# Sequence changes in a nanobody directed at a YwqK family antitoxin

The target is a toxin-antitoxin system YwqK family antitoxin from Flavobacteriia.

Target sequence: MYNYNSIHKALAVGIVLAWVMFHFFTREKNDLKYNNGKPIRTGEVVENLNEGQWVWYHPNGAKNIVGNYHKGKREGVWTIYDSLGQIKMKSNYQNNLLNGEQVYFDQNGKVARTLLYKNDQVVGSH

Starting nanobody (the binder), numbered sequentially rather than by an antibody scheme: QVKLEESGGGSVQTGGSLRLTCAASGRTFSINSMGWFRQAPGKEREFVSGIELIDGRTGYADSVKGRFTISRDNAKNTVDLQMNSLKPEDTAIYYCAASKMLIGPLLEVTIDYWGQGTQVTVSS

Computed backbone of the complex, before any changes:
């Protein structure tokens, strides 16, 4: 009852399932919770290095820090919030170095300081 | 590059006091938070206290609240930790830490620069 096309379909499904299982097992979660059951942090670890979006939380469940890793290095915009959800700071990273704007906000939500970085060196301000 | 140097460590008896100082040198303009972590023998390094250098907000681990006080001197690029009412469980190597981020309690994941550490020993 099996024919050549049925065998190829079964093999293709098996290859896709194995690929999905492999990628599932090679990704790890590094999640932790407060005593009240709310998350402290969420994020993935690939080959023992932080990867993708990572989020840390205040005890009340509000975001504290949000940023991305690539192979354990900070990449892109990293944002720090207070416990009321107001942004305190945004920093731009490339390969774990400040690169681009770093913006500090005051307690009224207004920009208080902006610095421009090139590989951890200040190259401008406004 | 930023260099952090700790001083003020030593030995005291229970109930005593010590004052630690961390001096930052080099390209310190990018540093927005400084603070202290400690590591007791056989334990993981833990946050002790931190201060945001722009607005002066401070944070403390629950185990040291009311006994330790962190302060800054932006003109000297120093941060001090006054440790009062010391207990044997405060015995550890104390590390100065600095971050390019503004945060309340410093998270170890955000630390960009570490000092070499200074020993604090509190005897019974």
């Amino acid at each position: 009852m099996y024919n050549y096309n049925s065998i190829h379909k079964a093999l293709a499904v098996g290859i896709v399932l194995a690929w999905v299982m492999f990628h599932f097992f090679t990704r790890e979660k590094n999640d932790l919770k407060y005593n009240n059951g709310k998350p402290i942090r969420t994020g993935e670890v690939v080959e023992n290095l932080n990867e993708g979006q990572w989020v840390w939380y205040h005890p009340n469940g509000a975001k504290n820090i949000v940023g991305n890793y690539h192979k354990g290095k900070r990449e892109g915009v990293w944002t720090i919030y207070d416990s009321l959800g107001q942004i305190k700071m945004k920093s731009n990273y490339q390969n774990n170095l400040l690169n681009g704007e770093q913006v500090y906000f005051d307690q009224n939500g207004k920009v208080a300081r902006t610095l421009l970085y090139k590989n951890d060196q200040v190259v401008g301000s406004h | 590059q930023v260099k952090l140097e700790e001083s003020g460590g030593g030995s005291v008896q229970t109930g005593g006091s010590l004052r630690l100082t961390c001096a930052a040198s080099g390209r310190t303009f990018s540093i927005n938070s400084m603070g202290w972590f400690r590591q007791a023998p056989g334990k993981e390094r833990e946050f002790v206290s931190g201060i945001e250098l722009i607005d002066g907000r401070t944070g403390y681990a629950d185990s040291v609240k009311g006994r330790f006080t962190i302060s800054r001197d932006n003109a000297k690029n120093t941060v001090d930790l006054q440790m009062n009412s010391l207990k044997p469980e405060d015995t550890a190597i104390y590390y100065c830490a600095a971050s390019k981020m503004l945060i309340g309690p410093l998270l170890e994941v955000t630390i960009d620069y570490w000092g070499q550490g200074t020993q604090v020993t509190v005897s019974s």

All structures are predictions, and effects on binding are computed from their interfaces rather than measured.

## Design 1

Two changes are made in the binder's CDR3: L to Q at position 102 and L to I at position 107. In the starting baseline, L102 rests against target M89 and Y104, and L107 against target W56. Computed binding goes down, and neither change is kept. No reliable pose emerges. A polar amide may suit the M89 surface less well than leucine, but the two effects cannot be separated.

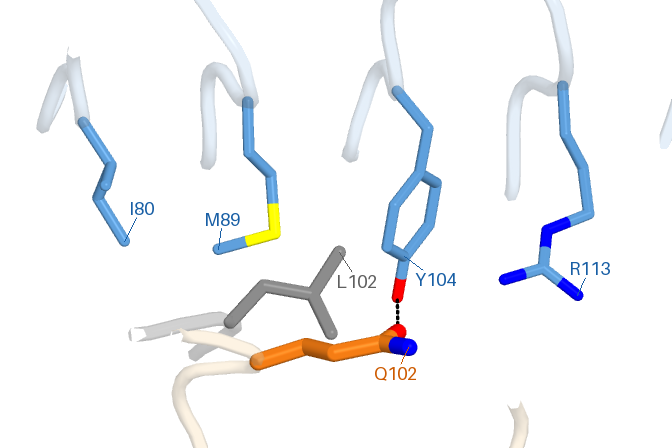
L to Q at position 102 with target I80, M89, Y104 and R113 (old side chain gray, new orange, target residues blue). In every panel, a dashed line is a polar contact in that particular model; the discussion ignores those that don't recur across predictions.

## Design 2

The change is M to L at position 101, in CDR3, where methionine contacts target R74, W78 and I80. The modelled interface deteriorates, so the baseline stands. The binder cannot be placed with confidence. Leucine is also hydrophobic, which suggests that methionine's length and flexibility matter here.

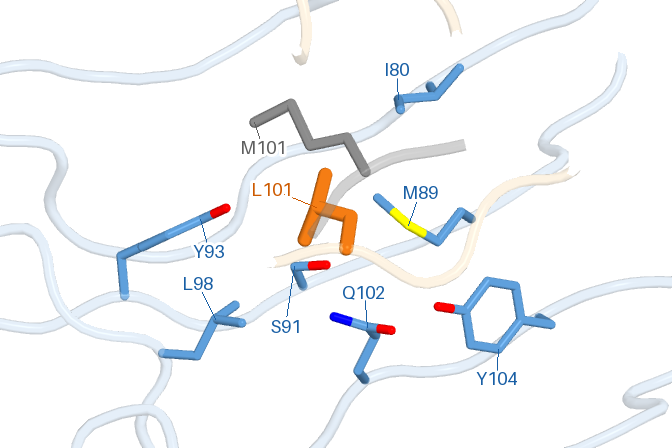
M to L at position 101, with target residues including I80, M89 and Y93.

## Design 3

This design combines N to K at position 32 (CDR1) with L to R at position 102. Both original residues touch target M89. Computed binding falls sharply, and the pair is discarded. The pose is uncertain, but two new positive charges near hydrophobic M89 and positive K88 of the target are plausibly unfavorable.

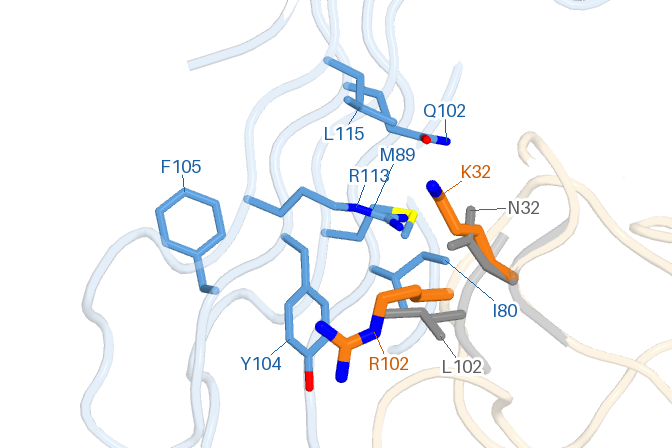
N to K at position 32 and L to R at position 102, overlaid on the earlier pose, with target residues including M89 and Y104.

## Design 4

CDR3 receives P to G at position 105 and L to W at position 107. P105 has no consistent target contact, while L107 lies against target W56. The modelled interface improves, and this design becomes the baseline.

Neither new residue holds a steady contact, but their neighbors gain some. The backbone of binder G104 hydrogen-bonds to target N64, and binder L106 settles against target W56 and N64. Binder N32 loses its packing with target M89. Removing proline's backbone constraint may let the loop reposition, although the tryptophan could also contribute.

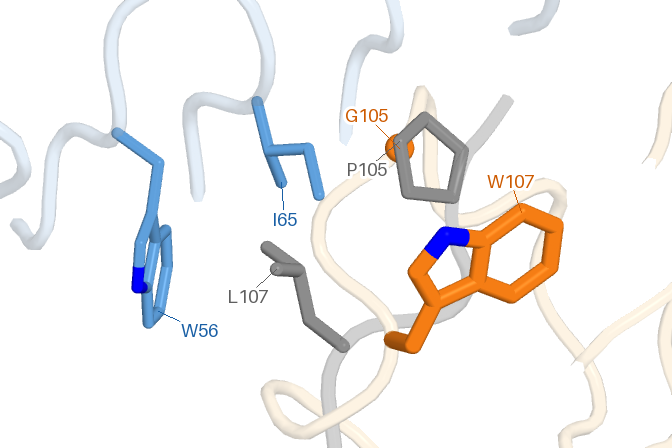
P to G at position 105 and L to W at position 107, with target W56 and I65.

## Design 5

M to L at position 101 is now applied to the new baseline, in which methionine contacts target I65, R74 and W78. Computed binding goes down, and methionine stays. Binder L101 sits against target W78 and Y93, giving up I65 and R74. Binder L102 gains contact with target K88, but the hydrogen bond from binder G104 to target N64 disappears. The shorter, branched leucine probably cannot span the same surface.

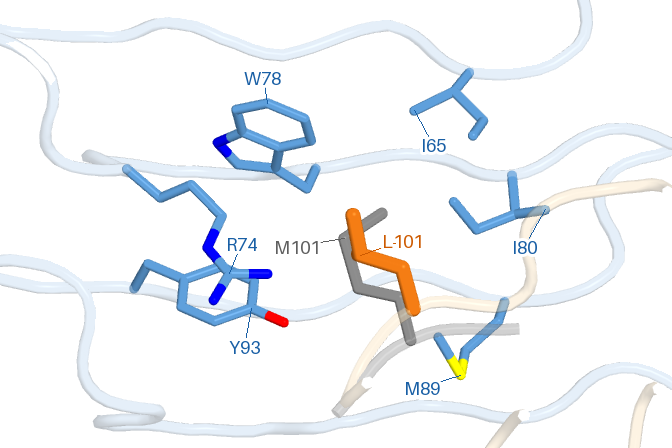
M to L at position 101, with target residues including I65, R74, W78 and Y93.

## Design 6

The change is V to F at position 109, a CDR3 residue lying against target W56. Computed binding is essentially unchanged, and valine is retained. The phenylalanine only grazes target R41 and W56, so its larger surface apparently adds no useful packing.

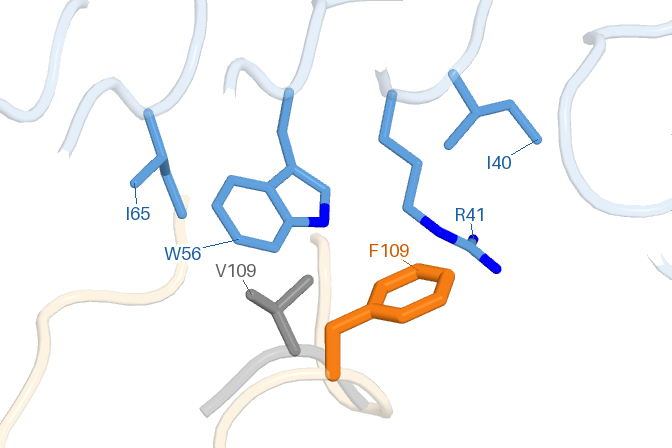
V to F at position 109, with target I40, R41, W56 and I65.

## Design 7

I to M at position 103 replaces a CDR3 residue in marginal contact with target N64 and I65. The modelled interface holds about level, leaving the baseline in place. Methionine only brushes target I65. Binder T110 gains a hydrogen bond to target Y69, while binder D55 loses a salt bridge to target K88, and these shifts may offset each other.

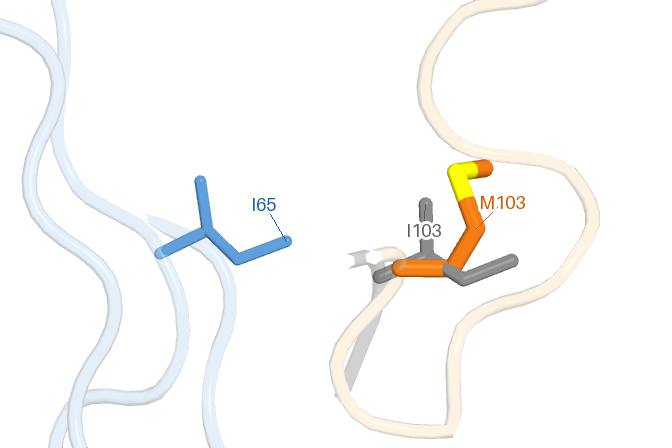
I to M at position 103, with target I65.

## Design 8

The change is D to Q at position 112, in CDR3, where aspartate forms a salt bridge with target R74. A large drop in computed binding follows, and aspartate is kept. No dependable pose is found. Neutral glutamine can hydrogen-bond but cannot balance arginine's charge, so the ion pair is probably an important anchor.

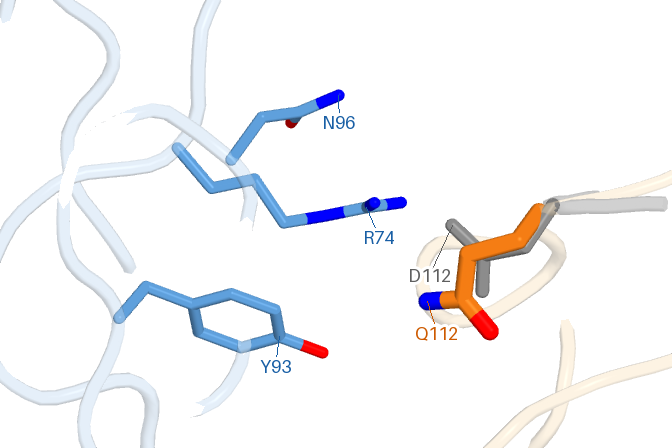
D to Q at position 112, with target R74, Y93 and N96.

## Design 9

N to Y at position 32 accompanies D to Q at position 55 (CDR2). Binder N32 touches and hydrogen-bonds to target Y104, and binder D55 pairs with target K88. The modelled interface deteriorates severely, and both changes are dropped. The complex has no trustworthy pose. Crowding by the tyrosine, loss of the negative charge, or both could be responsible.

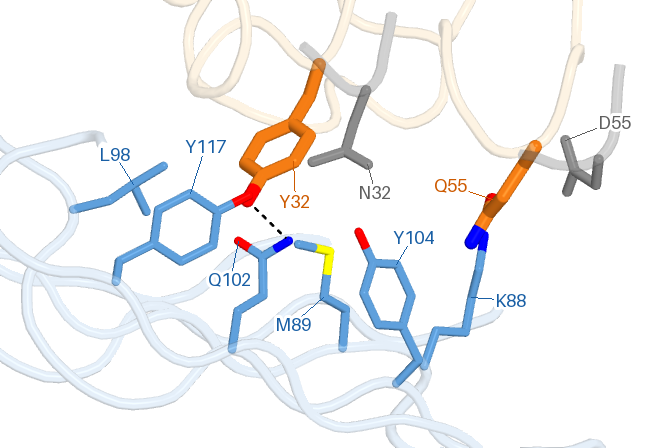
N to Y at position 32 and D to Q at position 55, with target residues including K88, M89 and Y104.

## Design 10

CDR3 takes T to Y at position 110 and Y to W at position 113. T110 lightly touches target Y69 and R74, and Y113 just reaches target D120. Computed binding goes down steeply, so the baseline remains. The binder's placement is unresolved. Either larger ring might crowd the nearby salt bridges to target R74 and D120.

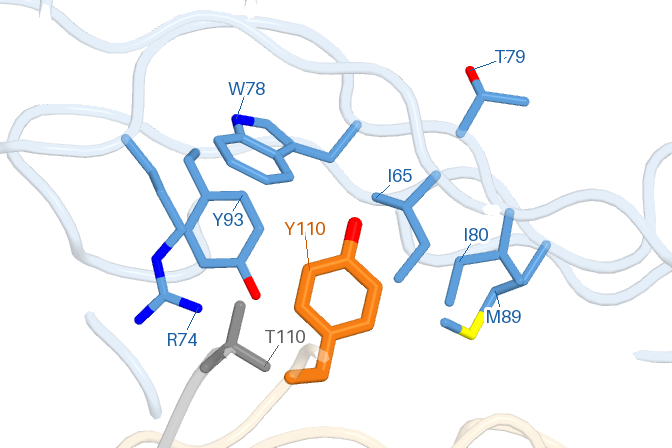
T to Y at position 110, with target residues including I65, R74 and W78.

## Design 11

The change is L to Y at position 106, a CDR3 residue packed against target W56 and N64. The modelled interface deteriorates, and leucine stays. Tyrosine contacts target Y34 instead, and binder M101 loses its contact with target I65. The ring seems to fit leucine's site poorly, and its new contact apparently does not compensate.

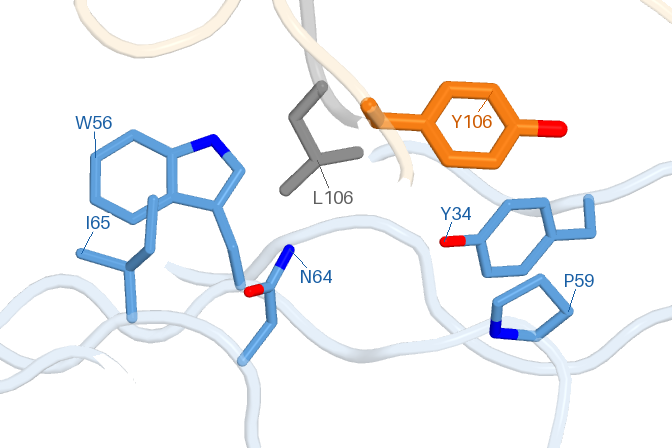
L to Y at position 106, with target residues including Y34, W56 and N64.

## Design 12

F to H at position 29 alters a CDR1 residue resting on target L115 and V122. Computed binding stays about the same, and the change is not adopted. Histidine keeps the contact with target V122 and adds a backbone hydrogen bond to target Y117, which may make up for the lost hydrophobic contact with L115.

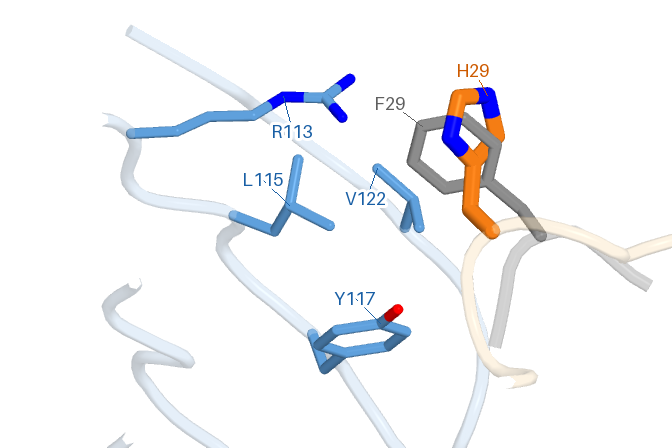
F to H at position 29, with target R113, L115, Y117 and V122.

## Design 13

This design pairs S to R at position 30 (CDR1) with V to A at position 109. The serine contacts target Y117, and the valine target W56. Computed binding drops greatly, and neither change is carried forward. No pose is predicted with confidence. Arginine may be too bulky and alanine too small for these sites, but their individual costs are unknown.

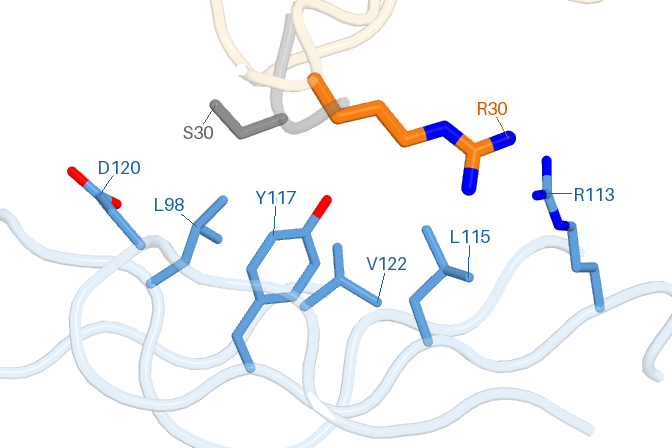
S to R at position 30, with target residues including L115, Y117 and D120.

## Design 14

The change is M to P at position 101, replacing the side chain that contacts target I65, R74 and W78. The modelled interface deteriorates sharply, and the baseline is retained. The pose becomes unreliable. Proline lacks methionine's reach, as leucine does, and its rigid ring probably also distorts the loop.

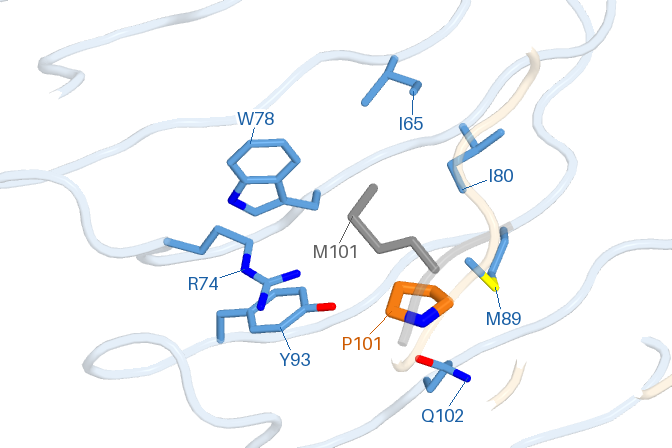
M to P at position 101, with target residues including I65, R74, W78 and I80.

## Design 15

I to T at position 103 replaces the isoleucine that skims target N64 and I65. Computed binding goes up, making this the new baseline. Threonine has only slight contact with target I65, and the salt bridge from binder D55 to target K88 is lost, so the contacts do not explain the gain. A smaller, polar residue may suit this lightly engaged position better than isoleucine or methionine.

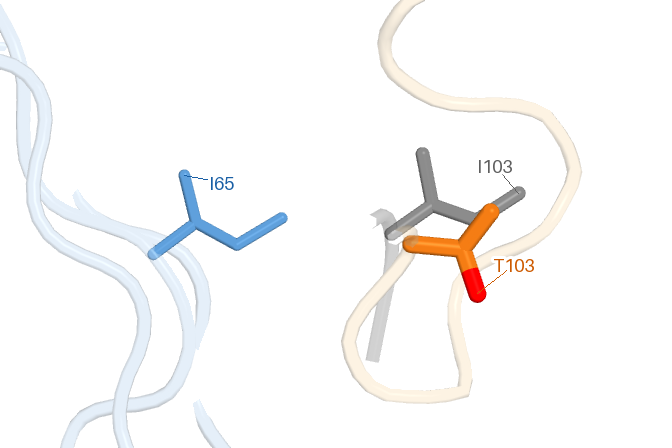
I to T at position 103, with target I65.

## Design 16

The change is G to Y at position 105, where glycine has no persistent target contact. The modelled interface improves, and the tyrosine joins the baseline.

The new side chain likewise makes no steady contact. Elsewhere, binder E52 forms a salt bridge with target K88, the backbone of binder L102 hydrogen-bonds to the same lysine, and binder W107 meets target I40. Lost in exchange are the packing of binder K100 against target D120 and of binder L106 against target W56, and the hydrogen bond from binder G104 to target N64. The effect is probably indirect, through loop shape, and suggests that glycine's flexibility is not required.

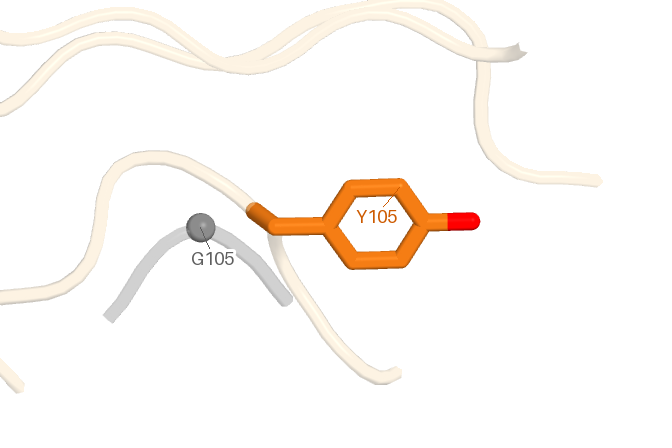
G to Y at position 105, with no target residue near enough to be drawn.

## Design 17

S to R at position 30 is made alone, replacing the serine that lies against target Y117. Computed binding goes down by a wide margin, and serine is kept. The binder adopts a different pose, in which arginine only grazes target N119 and D120. The long, charged side chain probably cannot be accommodated where serine sits.

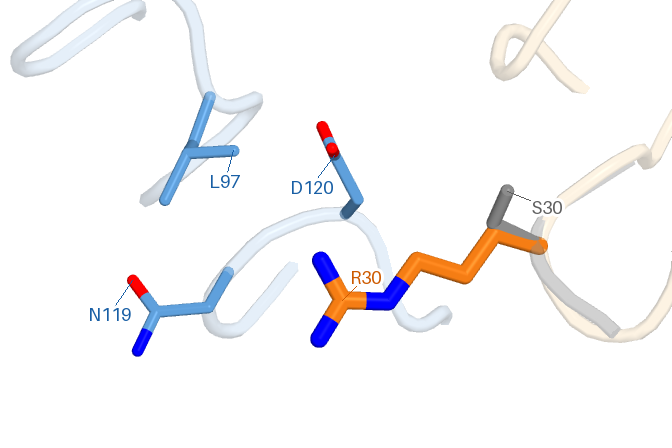
S to R at position 30, with the previous binder overlaid on the new pose and target L97, N119 and D120 drawn.

## Best design and what the predictions favor

Design 16 is the best overall, with computed binding far above that of the starting nanobody and a moderately confident interface. Its net changes are I to T at position 103, P to Y at position 105 (by way of glycine) and L to W at position 107.

Final sequence: QVKLEESGGGSVQTGGSLRLTCAASGRTFSINSMGWFRQAPGKEREFVSGIELIDGRTGYADSVKGRFTISRDNAKNTVDLQMNSLKPEDTAIYYCAASKMLTGYLWEVTIDYWGQGTQVTVSS

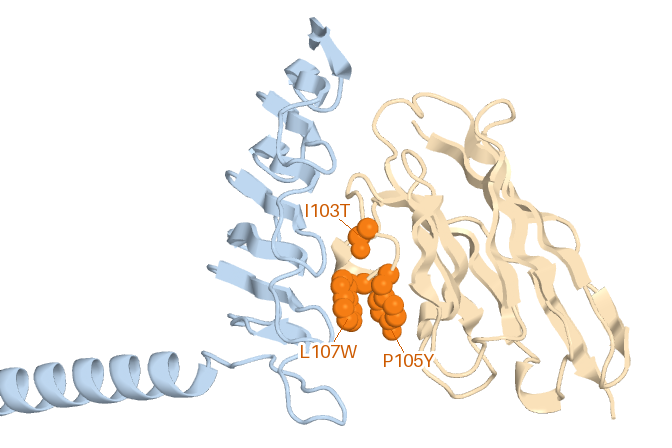
The final complex, with the target pale blue, the binder pale orange and side chains that differ from the start as orange spheres.

The predictions favor a CDR3 that lays hydrophobic side chains across the target's strands. Binder M101 spans target I65, R74, W78 and I80, and is preferred to leucine or proline. Binder L102 covers target K88 and M89, while binder W107 and V109 share target W56. Complementary charges accompany this packing: binder D112 pairs with target R74, binder E52 with target K88, and binder K100 with target D120. Of these, only D112 is tested directly, and its charge appears important.

In CDR1, the models accept phenylalanine or histidine at position 29 and prefer small serine to arginine at 30. Binder N32 and, in CDR2, I54 engage target Y104. The predicted gains come from CDR3 positions with little or peripheral contact, favoring threonine at 103 and tyrosine at 105 alongside tryptophan at 107.

The predictions argue against shortening binder M101, neutralizing D112, or placing arginine at 30 or tyrosine at 106. Polar or charged residues at 102, larger residues at 32, 110 and 113, and alanine at 109 also warrant caution, although that evidence comes only from paired changes.